The target was recombination protein RecR.

Target sequence: MYPNPIQKLVEYFMRLPGIGPRQASRFVYTLLDEDIKTIEGFADALGELARTVARCAECFRGIEKKNSNSVCDQCAGNTITAILVVEKDQDLETISKTGLWQDAYHVLGGTITLLNEKTRVTDRIRALYDRLARRTKTAEKPIEIVLATSATTEGDATALYIERVLEPFVKEKKITLTRLGRGISTGTEMEFADPQTLKNALKNRK

Starting minibinder sequence: DEDRLDLRAVEAFARAAYQQKDYELLYEYHQRIRELMDRARRSGNRRKYEDLREVNELIERYAREAREEERRARQ

This is the structural model for those sequences.
Amino acid sequence: MYPNPIQKLVEYFMRLPGIGPRQASRFVYTLLDEDIKTIEGFADALGELARTVARCAECFRGIEKKNSNSVCDQCAGNTITAILVVEKDQDLETISKTGLWQDAYHVLGGTITLLNEKTRVTDRIRALYDRLARRTKTAEKPIEIVLATSATTEGDATALYIERVLEPFVKEKKITLTRLGRGISTGTEMEFADPQTLKNALKNRK
Amino acid sequence: DEDRLDLRAVEAFARAAYQQKDYELLYEYHQRIRELMDRARRSGNRRKYEDLREVNELIERYAREAREEERRARQ
Repeated sequence: MYPNPIQKLVEYFMRLPGIGPRQASRFVYTLLDEDIKTIEGFADALGELARTVARCAECFRGIEKKNSNSVCDQCAGNTITAILVVEKDQDLETISKTGLWQDAYHVLGGTITLLNEKTRVTDRIRALYDRLARRTKTAEKPIEIVLATSATTEGDATALYIERVLEPFVKEKKITLTRLGRGISTGTEMEFADPQTLKNALKNRK
Repeated sequence: DEDRLDLRAVEAFARAAYQQKDYELLYEYHQRIRELMDRARRSGNRRKYEDLREVNELIERYAREAREEERRARQ
């Protein structure tokens, strides 16, 4: 068995998605072989993350904490005309780097489950509904909602579910709702799509 | 109320699985819904049983269509 500090770190790394005991152990022993300044820098970076980064209260993207603000720059006081709904931060980052989408985002934190148990995702879908209830009151035109979940069964189910939840806004002509075009292969996660594929998917949204 | 199933989610999963032609997953969902129905029947939860019965009929239709599609593909 590991010495106690090693075991504790292995357990923490195992909380990360896709990290089993073997890979977690590799991370810890790699750190052990580093000099002490590197180890201390890693610890300081983790501490700084916890103190200085938060989730936007409106769209849930990662943001730097500021004195009085709990929302990102895009959500703060801006008129929102379109929202791109993504599963996770990495999807947002991939799309943002292309420059192809310069409007607002909404980060779900994953996909729904079959029984729709109360999760981060269901809370954030409810938050999307509430966000639109507020934003459509002052909008001059219908707000465009683009569903950019993965082309997987879970992503498709999540998109279909959101369509049902937001249906009242569509019927009242307060929003338009589109799904990303079919340029992204079935089974491909958004964060791994190349820029030309993303451009085509955005152009052909319906 | 709080304990009611969100049937929109189950419908979304069934439709998504069928549209993606992931028939094995669709059959798995169908089996899970039937298990929930049996549990609701045994516990006497009639509201939940009735809700699940409606969803099961929808999934059953998709499952039958999937089996027919698979049968045709073998011919």

All structures and binding outcomes described here were computed, and none was measured.

The first variant changed the binder's aspartate 6 to asparagine, alanine 12 to lysine and phenylalanine 13 to tryptophan, and was predicted to destabilize the complex severely. Originally, Asp6, in the loop before helix 1, hydrogen-bonded to target Asn116 and Tyr161. Within that helix, Ala12 sat against target Ala157, Leu160 and Tyr161, and Phe13 against a patch including Ile112 and Leu114. The larger side chains may have crowded this face, but no reliable pose emerged to show it.

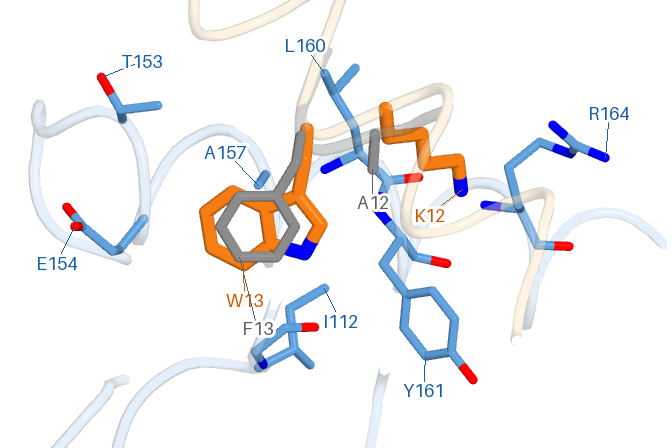
Phenylalanine 13 to tryptophan and alanine 12 to lysine, overlaid on the earlier pose, with old side chains gray, new ones orange and target residues, including Ala157 and Tyr161, blue. These views use one predicted model apiece and draw its polar contacts as dashes; some don't hold up in repeat predictions, and the text doesn't count them.

Mutating alanine 12 to glycine, phenylalanine 13 to tyrosine and leucine 36 to isoleucine weakened the modelled interaction. Tyr13 added a hydrogen bond to the backbone of target Ile112, but Gly12 only grazed target Ala157 and Leu160. Glycine's missing methyl group and poor helix propensity may have outweighed the new bond.

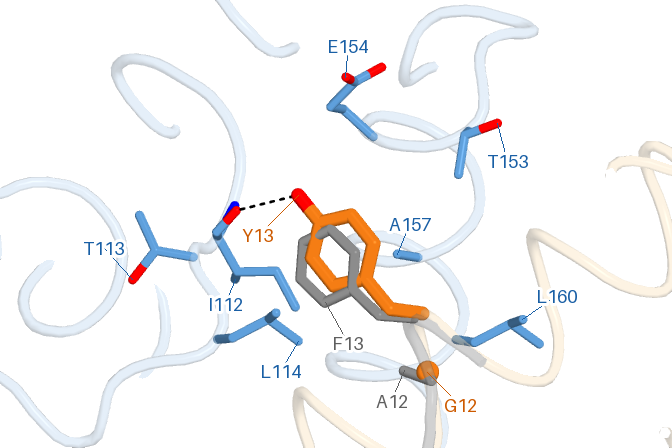
Phenylalanine 13 to tyrosine and alanine 12 to glycine, near target Ile112, Ala157 and Leu160.

Tyrosine 29 to histidine, in helix 2, was predicted to boost binding, and this variant became the parent sequence, the base for further mutations. Both rings rested on target Leu114. Elsewhere, binder Asp22 gained a hydrogen bond to target Thr153, while binder Gln20 lost one to the backbone of target Thr152. The smaller ring perhaps let the binder settle differently.

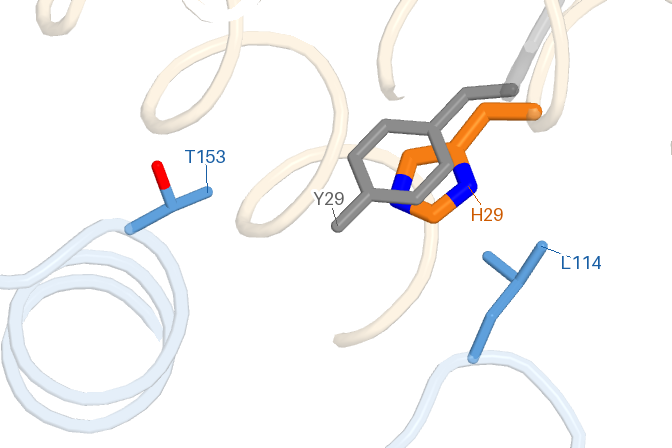
Tyrosine 29 to histidine, with target Leu114 and Thr153.

Arginine 8 to asparagine with arginine 32 to glutamine was predicted to be neutral and was not kept. In helix 1, Asn8 retained contact with target Tyr161 and Arg164 and hydrogen-bonded to the latter. In helix 2, Gln32 still met target Leu114, so neither positive charge appeared essential.

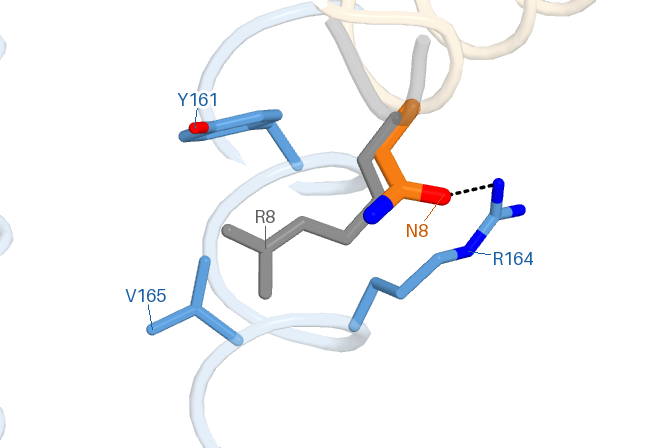
Arginine 8 to asparagine, beside target Tyr161 and Arg164.

The modelled interaction also held steady with glutamate 2 to alanine and arginine 8 to glutamine, and the parent sequence stayed. Binder position 2 had no lasting target contact in either form. Gln8 kept target Tyr161 but let go of Arg164, apparently at little cost.

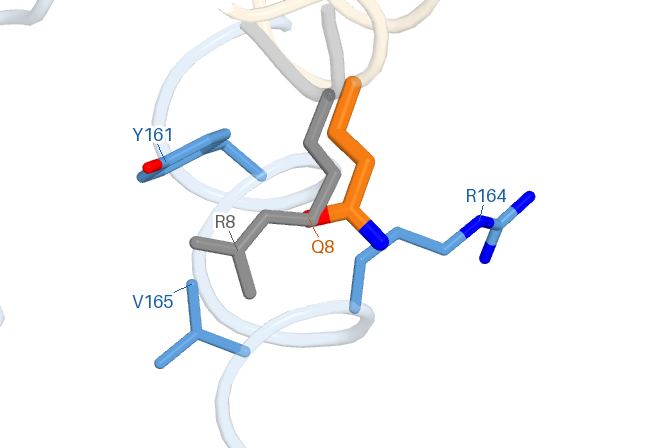
Arginine 8 to glutamine, beside target Tyr161 and Arg164.

Combining alanine 12 to glycine, phenylalanine 13 to tryptophan and arginine 32 to tyrosine was expected to hurt badly. The original residues had covered target Leu114, Ala157 and their neighbours, whereas the variant could not be placed with confidence. Both variants containing Trp13 ended this way, suggesting an oversized ring, although both also altered Ala12.

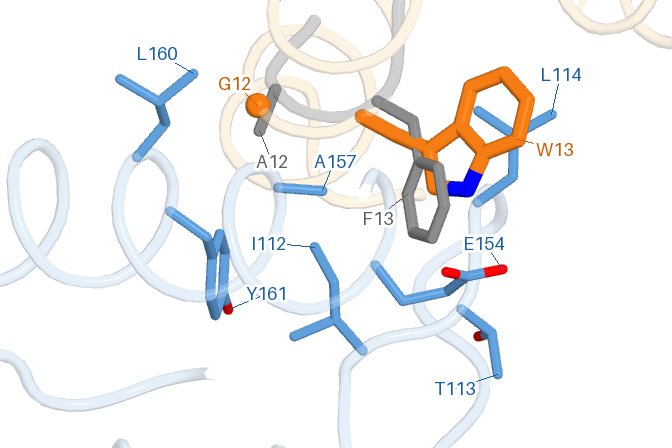
Phenylalanine 13 to tryptophan and alanine 12 to glycine, near target Leu114, Ala157 and Leu160.

Arginine 8 to lysine plus valine 10 to tyrosine was predicted to diminish binding. Lys8 preserved arginine's contacts, but position 10 switched from target Leu114 to Asn116. Binder Asp6 lost its hydrogen bond to target Tyr161, and Ala12 and Phe13 lost some packing, as though the bulky tyrosine had displaced helix 1.

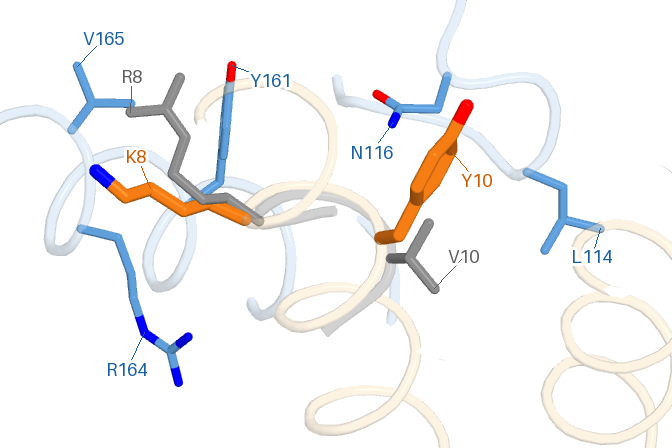
Arginine 8 to lysine and valine 10 to tyrosine, with target Leu114, Asn116 and Tyr161.

With aspartate 6 to leucine and arginine 8 to methionine, the modelled interaction became much weaker. Leu6 lay against target Leu115, abandoning the hydrogen bond to Tyr161, and Met8 retained only target Arg164. Since position 8 had tolerated other mutations, losing the aspartate's hydrogen-bond acceptor was the likelier cause.

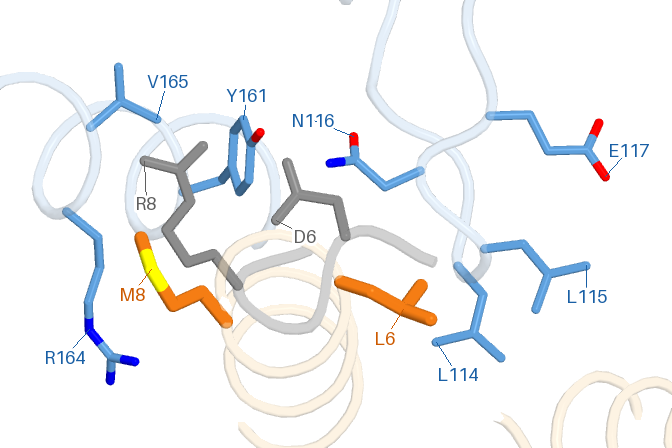
Arginine 8 to methionine and aspartate 6 to leucine, with target Leu115, Tyr161 and Arg164.

A variant carrying glutamate 2 to valine, aspartate 6 to tyrosine and arginine 15 to glutamate was predicted to be highly deleterious. It gave no dependable pose. The mutations removed both the carboxylate that bonded to target Tyr161 and the helix 1 arginine that leaned on target Leu160, and either loss could have mattered.

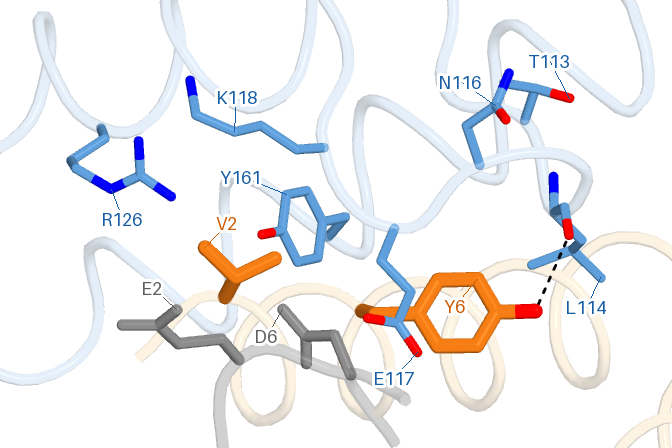
Aspartate 6 to tyrosine and glutamate 2 to valine, near target Asn116, Glu117 and Tyr161.

Glutamine 20 to leucine, alone, was predicted to diminish binding sharply. At the end of helix 1, the glutamine had touched target Thr152 and Thr153 and hydrogen-bonded to Asp156. Leucine reached the same residues but could not make that bond, probably leaving a greasy side chain against a carboxylate that needed a polar partner.

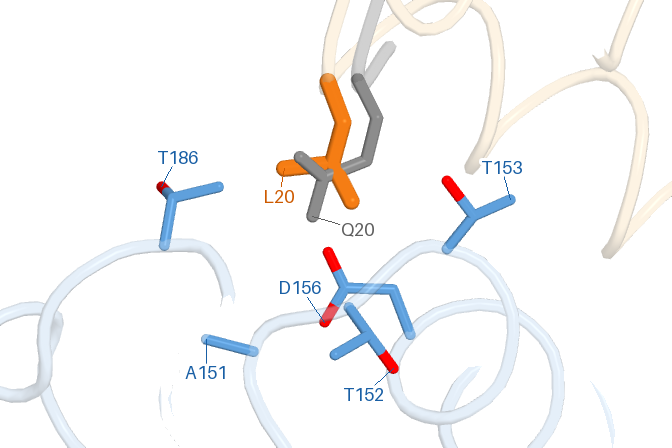
Glutamine 20 to leucine, facing target Thr152, Thr153 and Asp156.

Together, valine 10 to alanine, glutamine 20 to arginine and leucine 25 to lysine were predicted to stabilize the complex, and all three entered the parent sequence. Arg20 formed a salt bridge with target Asp156 and a hydrogen bond to the backbone of Ala151. Lys25, in helix 2, kept leucine's contact with target Thr153 and added a salt bridge to Glu154. Position 10 exchanged packing against target Leu114 for a hydrogen bond between their backbones. Matching the acidic patch with positive charges was a plausible explanation, though no mutation was tested separately.

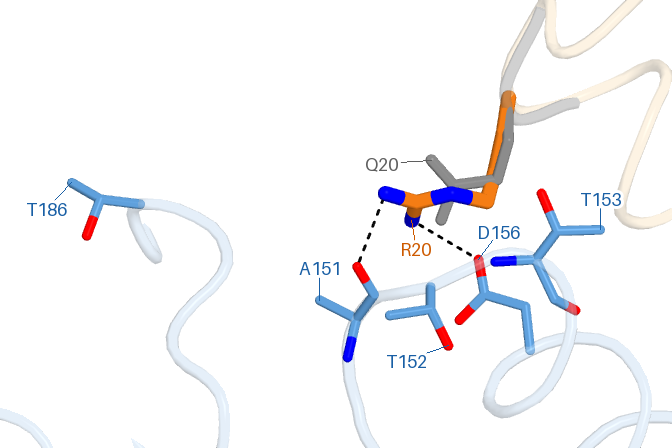
Glutamine 20 to arginine, facing target Ala151, Thr153 and Asp156.

Aspartate 6 to glutamate was expected to hurt. The charge was unchanged, yet the hydrogen bonds to target Asn116 and Tyr161 disappeared, as did binder Ala10's backbone bond. Glu6 merely brushed target Leu114 and Leu115, suggesting that an extra methylene put the carboxylate out of position.

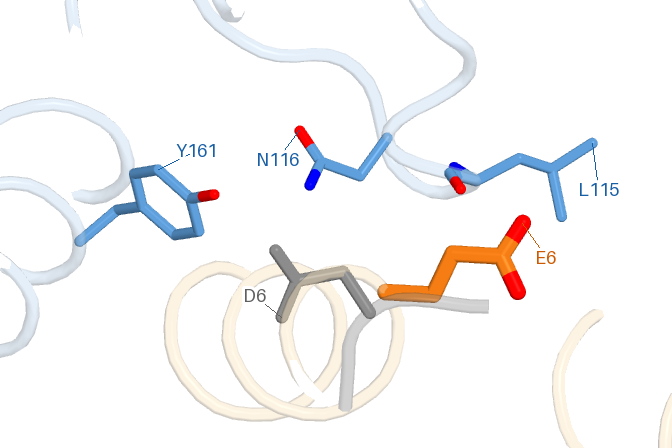
Aspartate 6 to glutamate, with target Leu115, Asn116 and Tyr161.

Changing alanine 9 to leucine made little difference to predicted binding, and alanine was retained. This helix 1 position kept its contacts with target Asn116 and Tyr161 and now reached Ile112. That gain may have been offset by the loss of binder Asp6's packing against target Tyr161 and of binder Ala10's backbone bond.

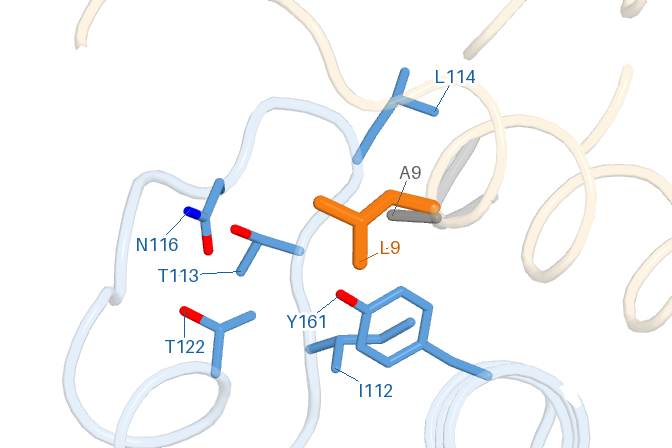
Alanine 9 to leucine, among target Ile112, Asn116 and Tyr161.

Alanine 12 to leucine with isoleucine 59 to arginine was predicted to destabilize the complex greatly. Leu12 no longer met target Ala157, and binder Asp6 and Ala9 both lost hold of target Tyr161, consistent with a larger side chain wedging the helices apart. In helix 3, Arg59 also gave up isoleucine's contact with target Leu114, so the blame could not be assigned to one mutation.

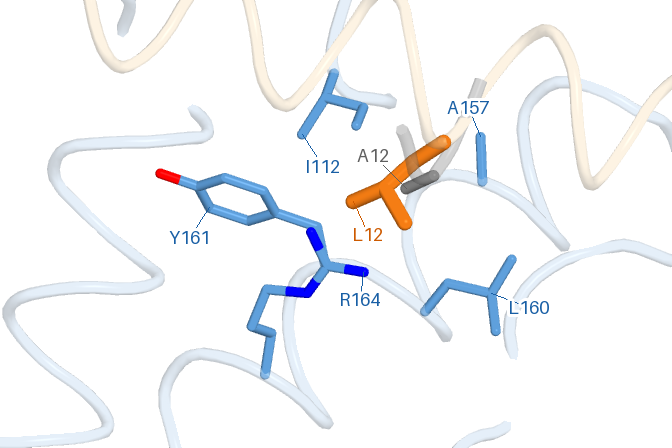
Alanine 12 to leucine, opposite target Ala157, Leu160 and Tyr161.

Aspartate 1 to threonine was predicted to be neutral and was not carried forward. Neither residue at this tip of the binder engaged the target steadily.

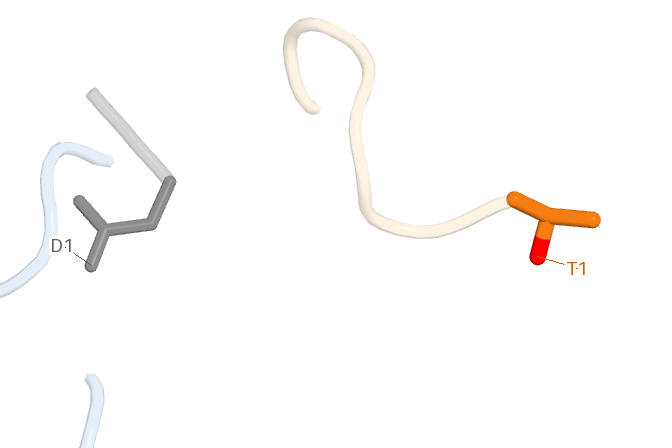
Aspartate 1 to threonine, with the old binder overlaid on the new pose and no target residue near enough to draw.

After mutation of alanine 17 to isoleucine, in helix 1, the modelled interaction got weaker. Both side chains only skimmed target Thr153. Binder Ala16 gained contact with that threonine and Ala10 lost its backbone bond, but these shifts did not clearly explain the result.

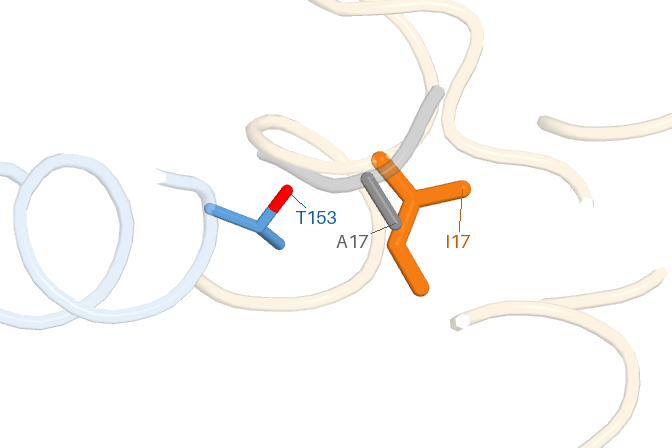
Alanine 17 to isoleucine, near target Thr153.

Phenylalanine 13 to isoleucine with leucine 52 to methionine was expected to help, and both were kept. Ile13 held on to target Thr113, Leu114 and Ala157 while releasing Ile112 and Glu154, and Met52, in helix 3, lost leucine's contact with target Leu115. Binder Leu5 now nestled against target Leu114, whose backbone hydrogen bond passed from binder Ala10 to Asp6, while binder Ala12 lost target Leu160. A better-seated opening loop may have repaid these losses, though the two mutations' contributions were not separated.

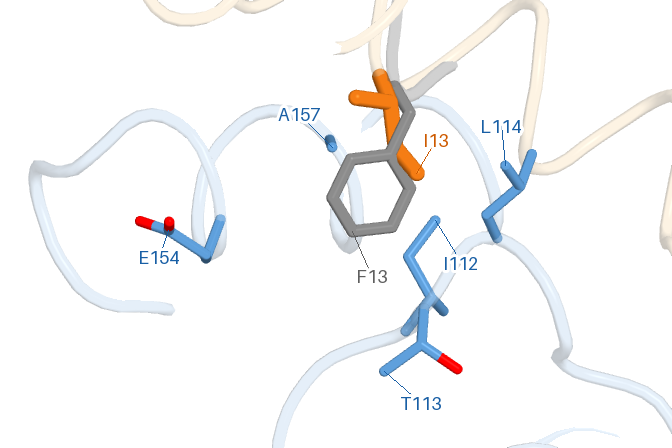
Phenylalanine 13 to isoleucine, with target Thr113, Leu114 and Ala157.

That variant was the best overall, with predicted binding far stronger than at the start. It carried Ala10, Ile13, Arg20, Lys25, His29 and Met52, and its interface was modelled with confidence.

Final sequence: DEDRLDLRAAEAIARAAYQRKDYEKLYEHHQRIRELMDRARRSGNRRKYEDMREVNELIERYAREAREEERRARQ

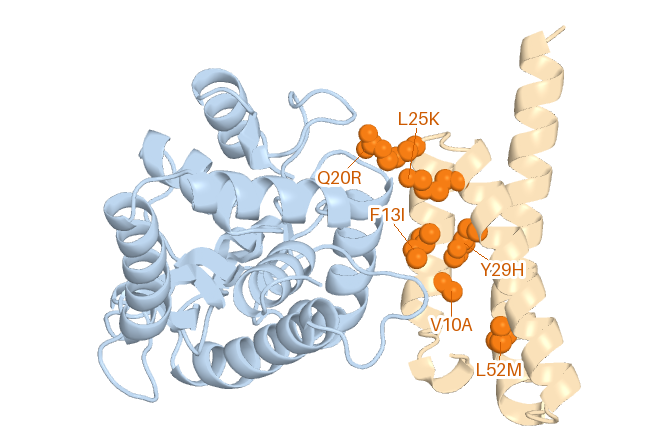
The final complex, with the target pale blue, the binder pale orange and side chains that differ from the start as orange spheres.

The predictions favored a binder whose first helix lay close against target Ala157 and Tyr161, with a polar anchor at each end. One anchor was Asp6, hydrogen-bonded to target Asn116 and Tyr161. The other was a hydrogen-bond donor at position 20 facing target Asp156, in the best design an arginine accompanied by Lys25 against target Glu154. Between them, the favored combinations had alanine at 10 and 12 and a medium-sized hydrophobic residue at 13, while binder Leu5, His29, Arg32, Ile33 and Leu36 surrounded target Leu114. Binder positions 1, 2, 8, 9 and 32 tolerated some change. The predictions argued against lengthening Asp6, or placing leucine at 20 or isoleucine at 17. Less certainly, since these came with other mutations, they also disfavored removing the charge at 6, replacing Ala12, and introducing tyrosine at 10 or tryptophan at 13.